# A nanobody against a Streptomyces recombinase family protein

The starting design is a nanobody (VHH) of 117 residues, modelled against a recombinase family protein from Streptomyces, possibly a single domain of it. All structures and effects described here come from a prediction model, and real binding may differ.

Target: MLYACHELGDPVATLRLLRTRALDRGWVVHAELYDLCPLAARSTQRPQWQLVMKLLTQGDAQAVLVLKEAQIELERRHQLEVRRRLEVVGATAHFLLEPRRSRREVLRRGGG

Starting nanobody: QVQLVESGGGLVQAGGSLRLSCAASGITVSDYVMAWYRQDPGKQRALVARISTSGIIEYDDSVKGRFTISRDNAKNTVHLQMNSLKPEDTAVYYCNAQSRRRMAIYWGQGTQVTVSS

Structure prediction before any mutation:
């Protein structure tokens, strides 16, 4: 499934980009959800993110594609809590734009 | 839980007709903009026909006069009547439901339409 959060701009345009990339990866896309709120709003208070978590928990989807992790939570500690909750339900989050996260993981593991 | 289930696809000779159906559960089709999209291999999904919540209908130019979208609110179903089919109509057809108010877009799993010459 796909998710976006926008205070301003067009979340449908973001979802269209995510859909193209999900289909290129061989995903079947059943649902695309979005919230119209500031990114500073906690994910626990976002109605559509709560529905994403419900669908993942029920097994109606196995993965969610999002533009970047800041679309879900701004603070690292809260990002880590979301990752733990996803792991508990056996689901994954994927991020289209993750060069910083991938770079930090490589540097930490490789000592660079 | 929202589910869109397409049916009515298959193999048909050019000039023939098919009727696609999309049965919805978990949503009311009158509350959503309902649409049919097609997908060709390696391409983005393209709009074929759309019916708004108020009943405004739009067609892609290539299907005007041959295809008809309709909504049956009593059966919670959307249809695509496909007449005068051509080989270039061969694609996977997807039912789509969109609501900006509900901030959600839903897709069916698709039904294959194959038109032989």
């Amino acid at each position: 499934m796909l998710y976006a959060c926008h205070e301003l701009g067009d979340p449908v345009a973001t979802l269209r980009l995510l859909r193209t990339r999900a289909l290129d990866r061989g995903w079947v896309v059943h649902a695309e959800l979005y919230d119209l709120c500031p990114l500073a709003a906690r994910s626990t208070q976002r109605p559509q993110w709560q529905l994403v978590m419900k669908l993942l928990t029920q097994g109606d989807a196995q993965a969610v594609l999002v533009l970047k992790e800041a679309q879900i939570e701004l603070e690292r500690r809260h990002q880590l809590e979301v990752r733990r909750r996803l792991e508990v339900v056996g689901a994954t989050a994927h991020f289209l734009l993750e060069p910083r996260r991938s770079r930090r993981e490589v540097l930490r593991r490789g000592g660079g | 839980q929202v589910q869109l289930v397409e049916s009515g696809g298959g193999l048909v000779q050019a000039g023939g007709s098919l009727r696609l159906s999309c049965a919805a559960s978990g949503i009311t089709v009158s509350d959503y903009v309902m649409a049919w999209y097609r997908q060709d291999p390696g391409k983005q999904r393209a709009l074929v026909a759309r019916i708004s919540t108020s009943g405004i209908i739009e067609y892609d130019d290539s299907v005007k006069g041959r295809f008809t979208i309709s909504r049956d609110n009593a059966k919670n179903t959307v249809h695509l009547q496909m007449n005068s089919l051509k080989p270039e109509d061969t694609a996977v057809y997807y039912c789509n439901a969109q609501s900006r108010r509900r901030m959600a877009i839903y897709w069916g799993q698709g039904t294959q339409v194959t038109v032989s010459s």

Residues are numbered sequentially along each chain, without an antibody numbering scheme.

The nanobody lies along a target strand. Its CDR3 residues Met103 and Ile105 make backbone hydrogen bonds with target Tyr34 and Glu32, and framework Trp107 continues the pairing with target His30. Nearby, the backbone of Arg102 bonds to target Gln48, and Tyr106 rests against target Ala31. From the framework, Gln44 and Arg45 reach Thr20 and Leu23 on a target helix, while Gln1 and Gln109 touch the target's Asp60 and His30.

Each round makes a mutation in the working design, the best nanobody up to that point, and is judged against it.

## 1. Ile105Phe

Ile105Phe, in CDR3, underperforms the starting design in silico. Isoleucine lies against target Glu32 and pairs with its backbone. Phenylalanine keeps both interactions and also reaches target Leu15 and Tyr34. The added contact brings no benefit, perhaps because the rigid ring fits this space less comfortably. Ile105 stays.

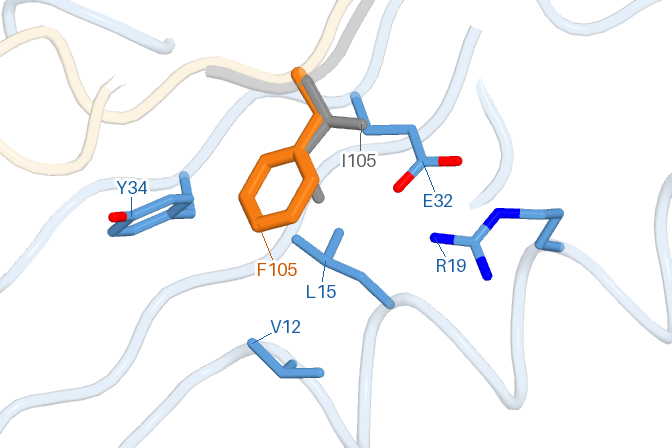
Ile105Phe, with the old side chain in gray, the new one in orange, and target residues including Leu15, Glu32 and Tyr34 in blue. These views use one predicted model apiece and draw its polar contacts as dashes; only those that persist from model to model count as bonds in the text.

## 2. Met103Gln

With Met103Gln, the nanobody outperforms the working design in silico by a wide margin. Like methionine, glutamine pairs its backbone with target Tyr34 and nestles against Tyr34, Leu36 and Gln48. Its side-chain amide adds a hydrogen bond to the Tyr34 backbone, which methionine cannot offer. That bond probably explains the gain, even though nanobody Arg102 loses its backbone bond to Gln48. Gln103 is carried forward.

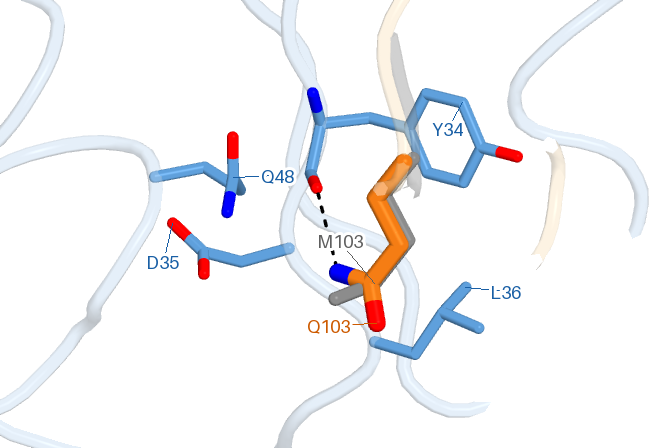
Met103Gln beside target Tyr34, Asp35, Leu36 and Gln48.

## 3. Ile105Glu

Ile105Glu underperforms heavily in silico. Isoleucine has a settled place against target Glu32, but with glutamate the model cannot place the nanobody reliably, so the new contacts are unknown. Repulsion between neighboring carboxylates and the loss of a nonpolar surface are plausible causes. The mutation is dropped.

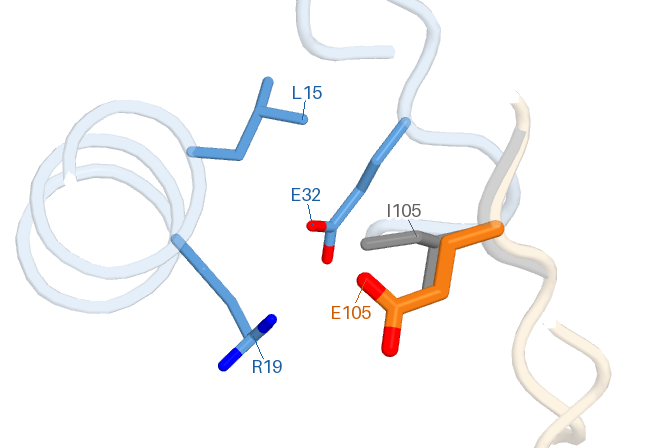
Ile105Glu with target Leu15, Arg19 and Glu32.

## 4. Arg102Tyr

In silico, Arg102Tyr outperforms the working design. Both side chains only graze target Gln48, although the contact between framework Arg45 and target Leu23, seen at the start, shows up again. The contacts at position 102 do not explain the gain; an uncharged residue may simply suit the loop better. Tyr102 joins the working design.

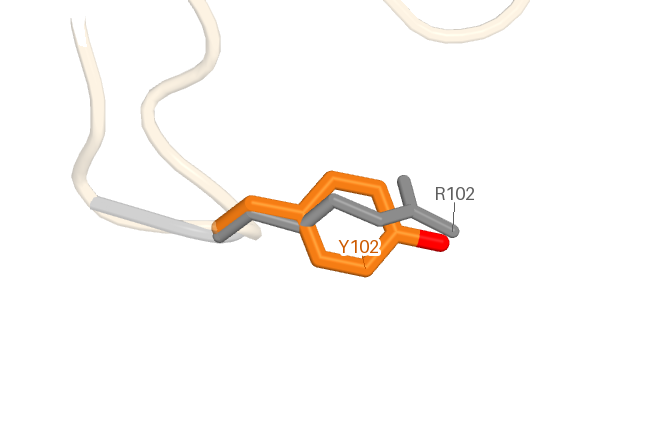
Arg102Tyr, with no target residue close enough to be drawn.

## 5. Tyr102Ser

Tyr102Ser underperforms by a large margin in silico. Where tyrosine brushes target Gln48, serine makes a backbone hydrogen bond to it, yet the design suffers. Removing charge is evidently not enough here, and side-chain bulk may help to shape CDR3. Tyr102 is retained.

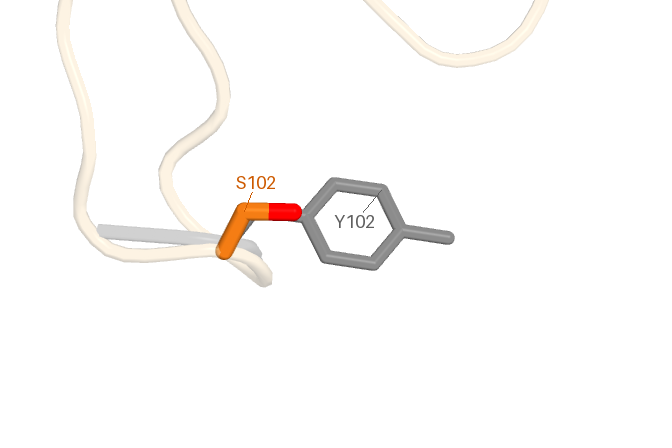
Tyr102Ser, with no target residue within drawing range.

## 6. Tyr106Phe

Tyr106Phe performs on a par with the working design in silico. Either ring rests against target Ala31, which suggests that the ring supplies the contact and the hydroxyl adds little. With no gain, Tyr106 stays.

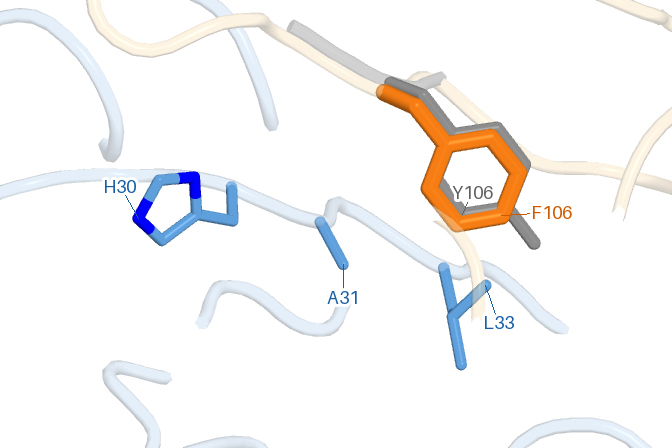
Tyr106Phe near target His30, Ala31 and Leu33.

## 7. Ala104Met

With Ala104Met, the design underperforms sharply in silico. Alanine sits in the middle of the paired segment, lightly touching target Glu32, Leu33 and Tyr34. Methionine extends to Leu51 on a target helix, and nanobody Tyr106 gains contact with target His30. Making room for the longer side chain may strain the strand pairing. Ala104 is kept.

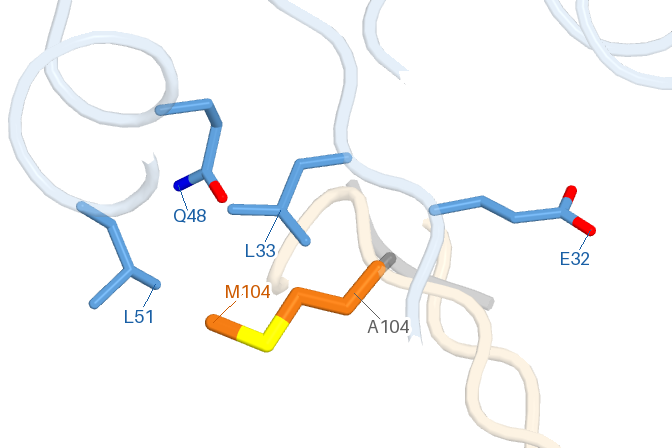
Ala104Met among target Glu32, Leu33, Gln48 and Leu51.

## 8. Ile56Ser

Ile56Ser, in CDR2, outperforms the working design in silico. Neither residue makes a consistent contact with the target, so the interface offers no explanation. Replacing a hydrophobic side chain with a small polar one may favor the nanobody's own structure. Ser56 is carried forward.

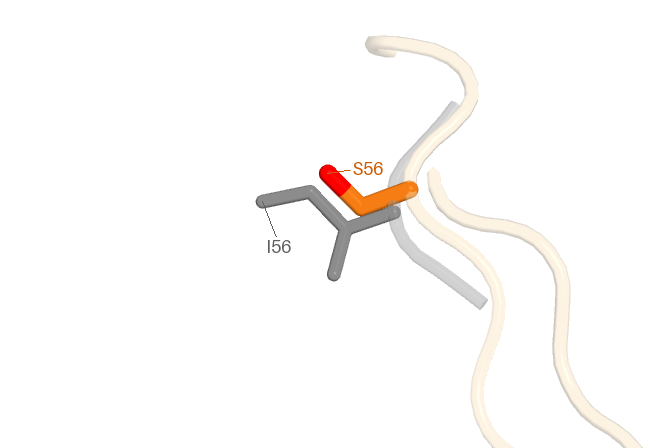
Ile56Ser, with no target residue near enough to appear.

## 9. Ala104Tyr

In silico, Ala104Tyr underperforms severely. Alanine fits lightly against target residues 32 to 34, whereas tyrosine leaves the model without a dependable arrangement of the complex. As with methionine, the side chain is probably too large for the space beside the strand. The mutation is discarded.

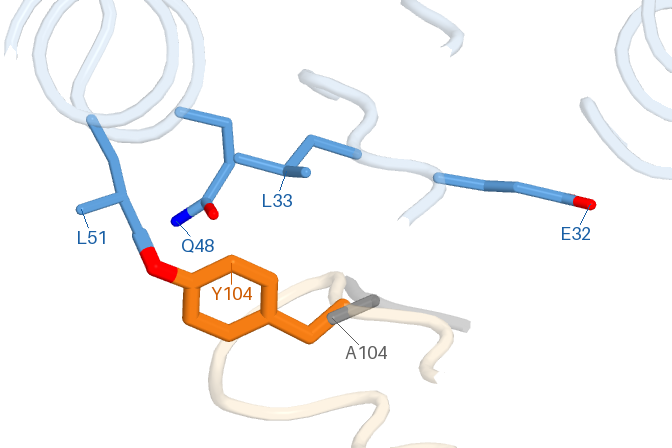
Ala104Tyr with target Glu32, Leu33, Gln48 and Leu51.

## 10. Ala104Ile

Ala104Ile underperforms in silico, though less severely than the other substitutions at this position. Isoleucine turns alanine's light touch on target Leu33 into firmer contact. Meanwhile, framework Gln44 loses its hydrogen bond to target Thr20 and comes against target Arg16, hinting that the extra volume shifts the whole nanobody. Ala104 remains.

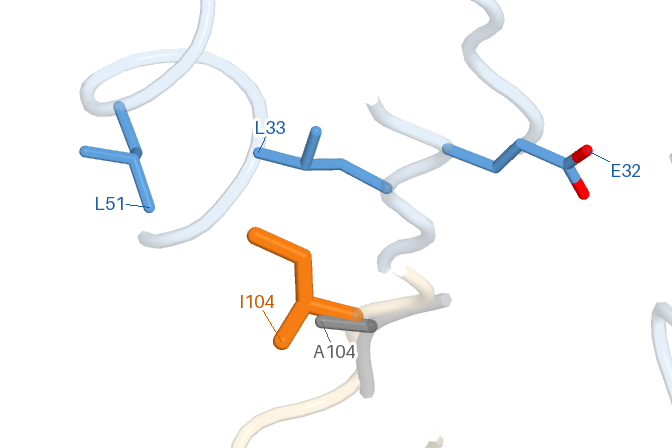
Ala104Ile beside target Glu32, Leu33 and Leu51.

## 11. Ile105Leu

Ile105Leu is level with the working design in silico. Leucine preserves the backbone bond and side-chain contact with target Glu32, and also touches target Tyr34. The site appears to accept either aliphatic side chain of this size, and Ile105 is left in place.

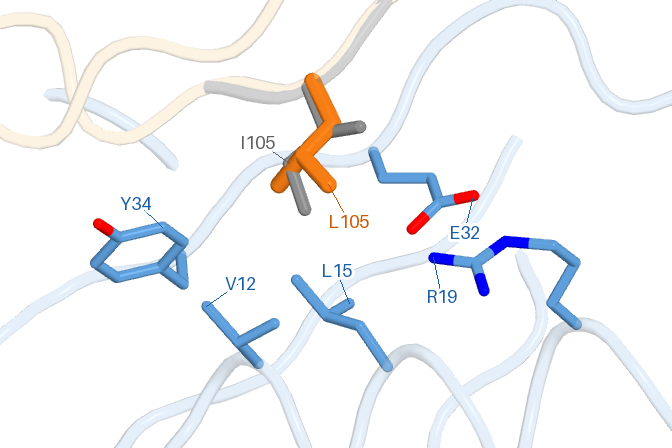
Ile105Leu with target Leu15, Arg19, Glu32 and Tyr34.

## 12. Ile105Arg

The Ile105Arg variant underperforms by a wide margin in silico. Arginine keeps isoleucine's interactions with target Glu32 but brings its positive charge close to target Arg19. New contacts elsewhere, from nanobody Gln44 to target Arg16 and from nanobody Tyr106 to target Leu33, do not compensate. With both Glu32 and Arg19 nearby, either charge at position 105 probably meets repulsion. Ile105 stays.

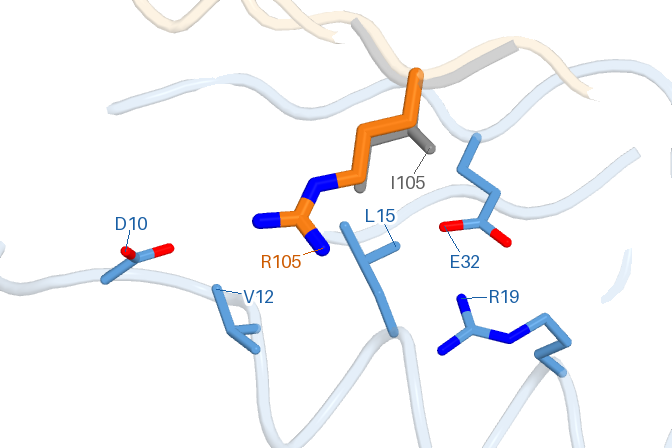
Ile105Arg near target Asp10, Leu15, Arg19 and Glu32.

## 13. Tyr102Leu

Tyr102Leu neither outperforms nor underperforms the working design in silico. Leucine, like tyrosine, only skims target Gln48. Taken with the arginine and serine results, this suggests a preference for a sizable, uncharged side chain that need not be aromatic. Tyr102 is kept.

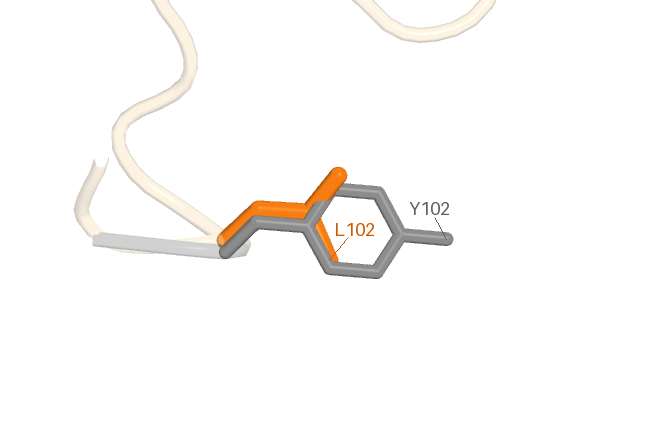
Tyr102Leu, with no target residue close enough to show.

## 14. Ser99Thr

Ser99Thr, in CDR3, greatly underperforms in silico. Both residues make only glancing contact with target Tyr34, so the contacts leave the loss unexplained. Threonine's extra methyl group might disturb the shape of the loop. Ser99 is retained.

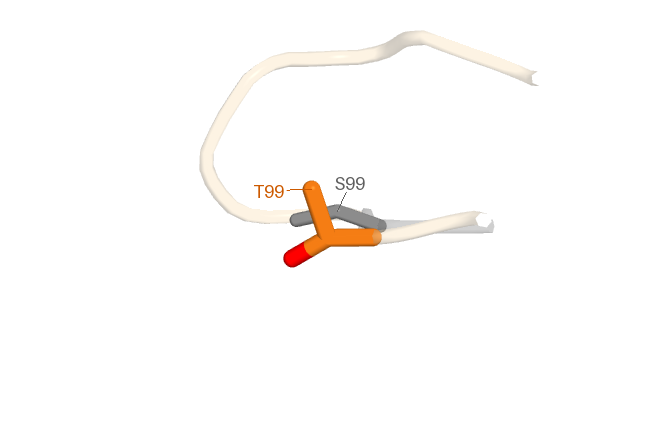
Ser99Thr, with no target residue within drawing range.

## 15. Gln103Ile

With Gln103Ile, the nanobody underperforms heavily in silico. Glutamine bonds to the target's Tyr34 backbone and lies against Leu36 and Gln48, while isoleucine yields no trustworthy placement of the nanobody. Isoleucine lacks the amide, and its branching near the backbone may also fit poorly where the unbranched methionine was accommodated. Gln103 stays.

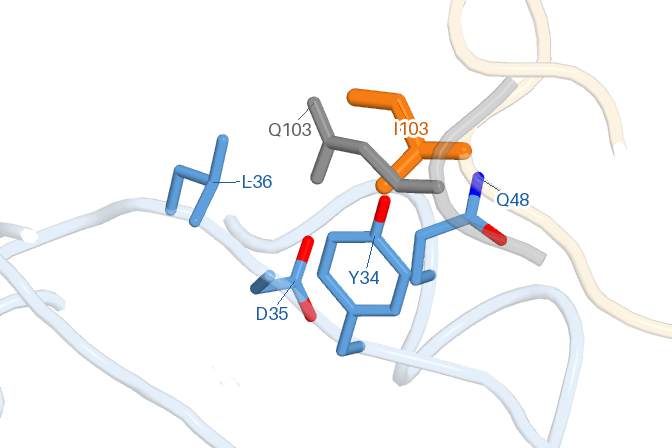
Gln103Ile beside target Tyr34, Asp35, Leu36 and Gln48.

## 16. Tyr106His

In silico, Tyr106His underperforms by a large margin. Tyrosine's firm contact with target Ala31 fades to a slight touch on His30 and Ala31, although framework Gln109 regains contact with target His30. Since phenylalanine is tolerated, the smaller, more polar imidazole probably covers this patch too poorly. The mutation is not adopted.

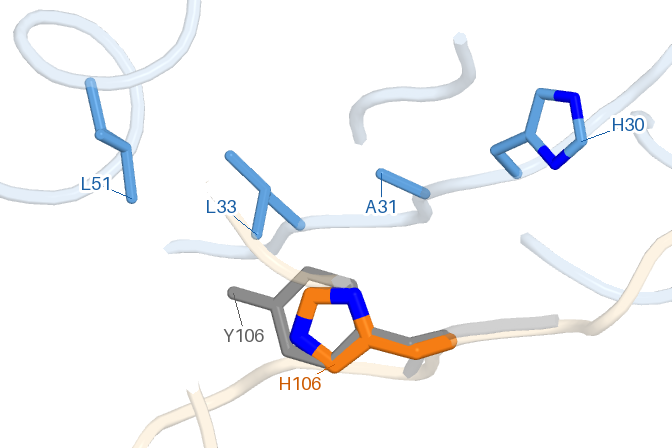
Tyr106His with target His30, Ala31, Leu33 and Leu51.

## What this target wants from a binder

The best design overall is the one reached in round 8, carrying Ile56Ser, Arg102Tyr and Met103Gln. It far outperforms the starting nanobody in silico, and its interface is predicted with confidence.

Final nanobody: QVQLVESGGGLVQAGGSLRLSCAASGITVSDYVMAWYRQDPGKQRALVARISTSGSIEYDDSVKGRFTISRDNAKNTVHLQMNSLKPEDTAVYYCNAQSRRYQAIYWGQGTQVTVSS

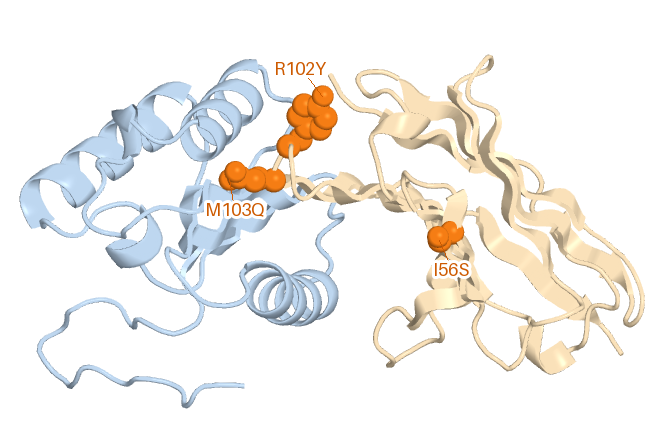
The final complex, with the target in pale blue, the nanobody in pale orange, and side chains that differ from the start as orange spheres.

The predictions favor a binder that pairs its backbone with target His30, Glu32 and Tyr34, here through Trp107, Ile105 and Gln103. Framework contacts support this pairing: Trp107 also meets target Arg19 and Glu32, while Gln44, Arg45 and Gln1 meet target Thr20, Leu23 and Asp60. None of these framework positions was varied.

Along the paired segment, the favored side chains are glutamine at 103, whose amide bonds to the target backbone, a small alanine at 104, isoleucine or leucine at 105, and tyrosine or phenylalanine at 106. Where there is little or no direct contact, the predictions favor serine at 56 and 99 and a sizable uncharged residue at 102.

They disfavor isoleucine at 103, added bulk at 104, either charge or a phenyl ring at 105, histidine at 106, serine at 102 and threonine at 99. Extra contacts alone are a poor guide on this surface, where the modelled gains come from a well-placed hydrogen bond and from changes away from the core of the interface.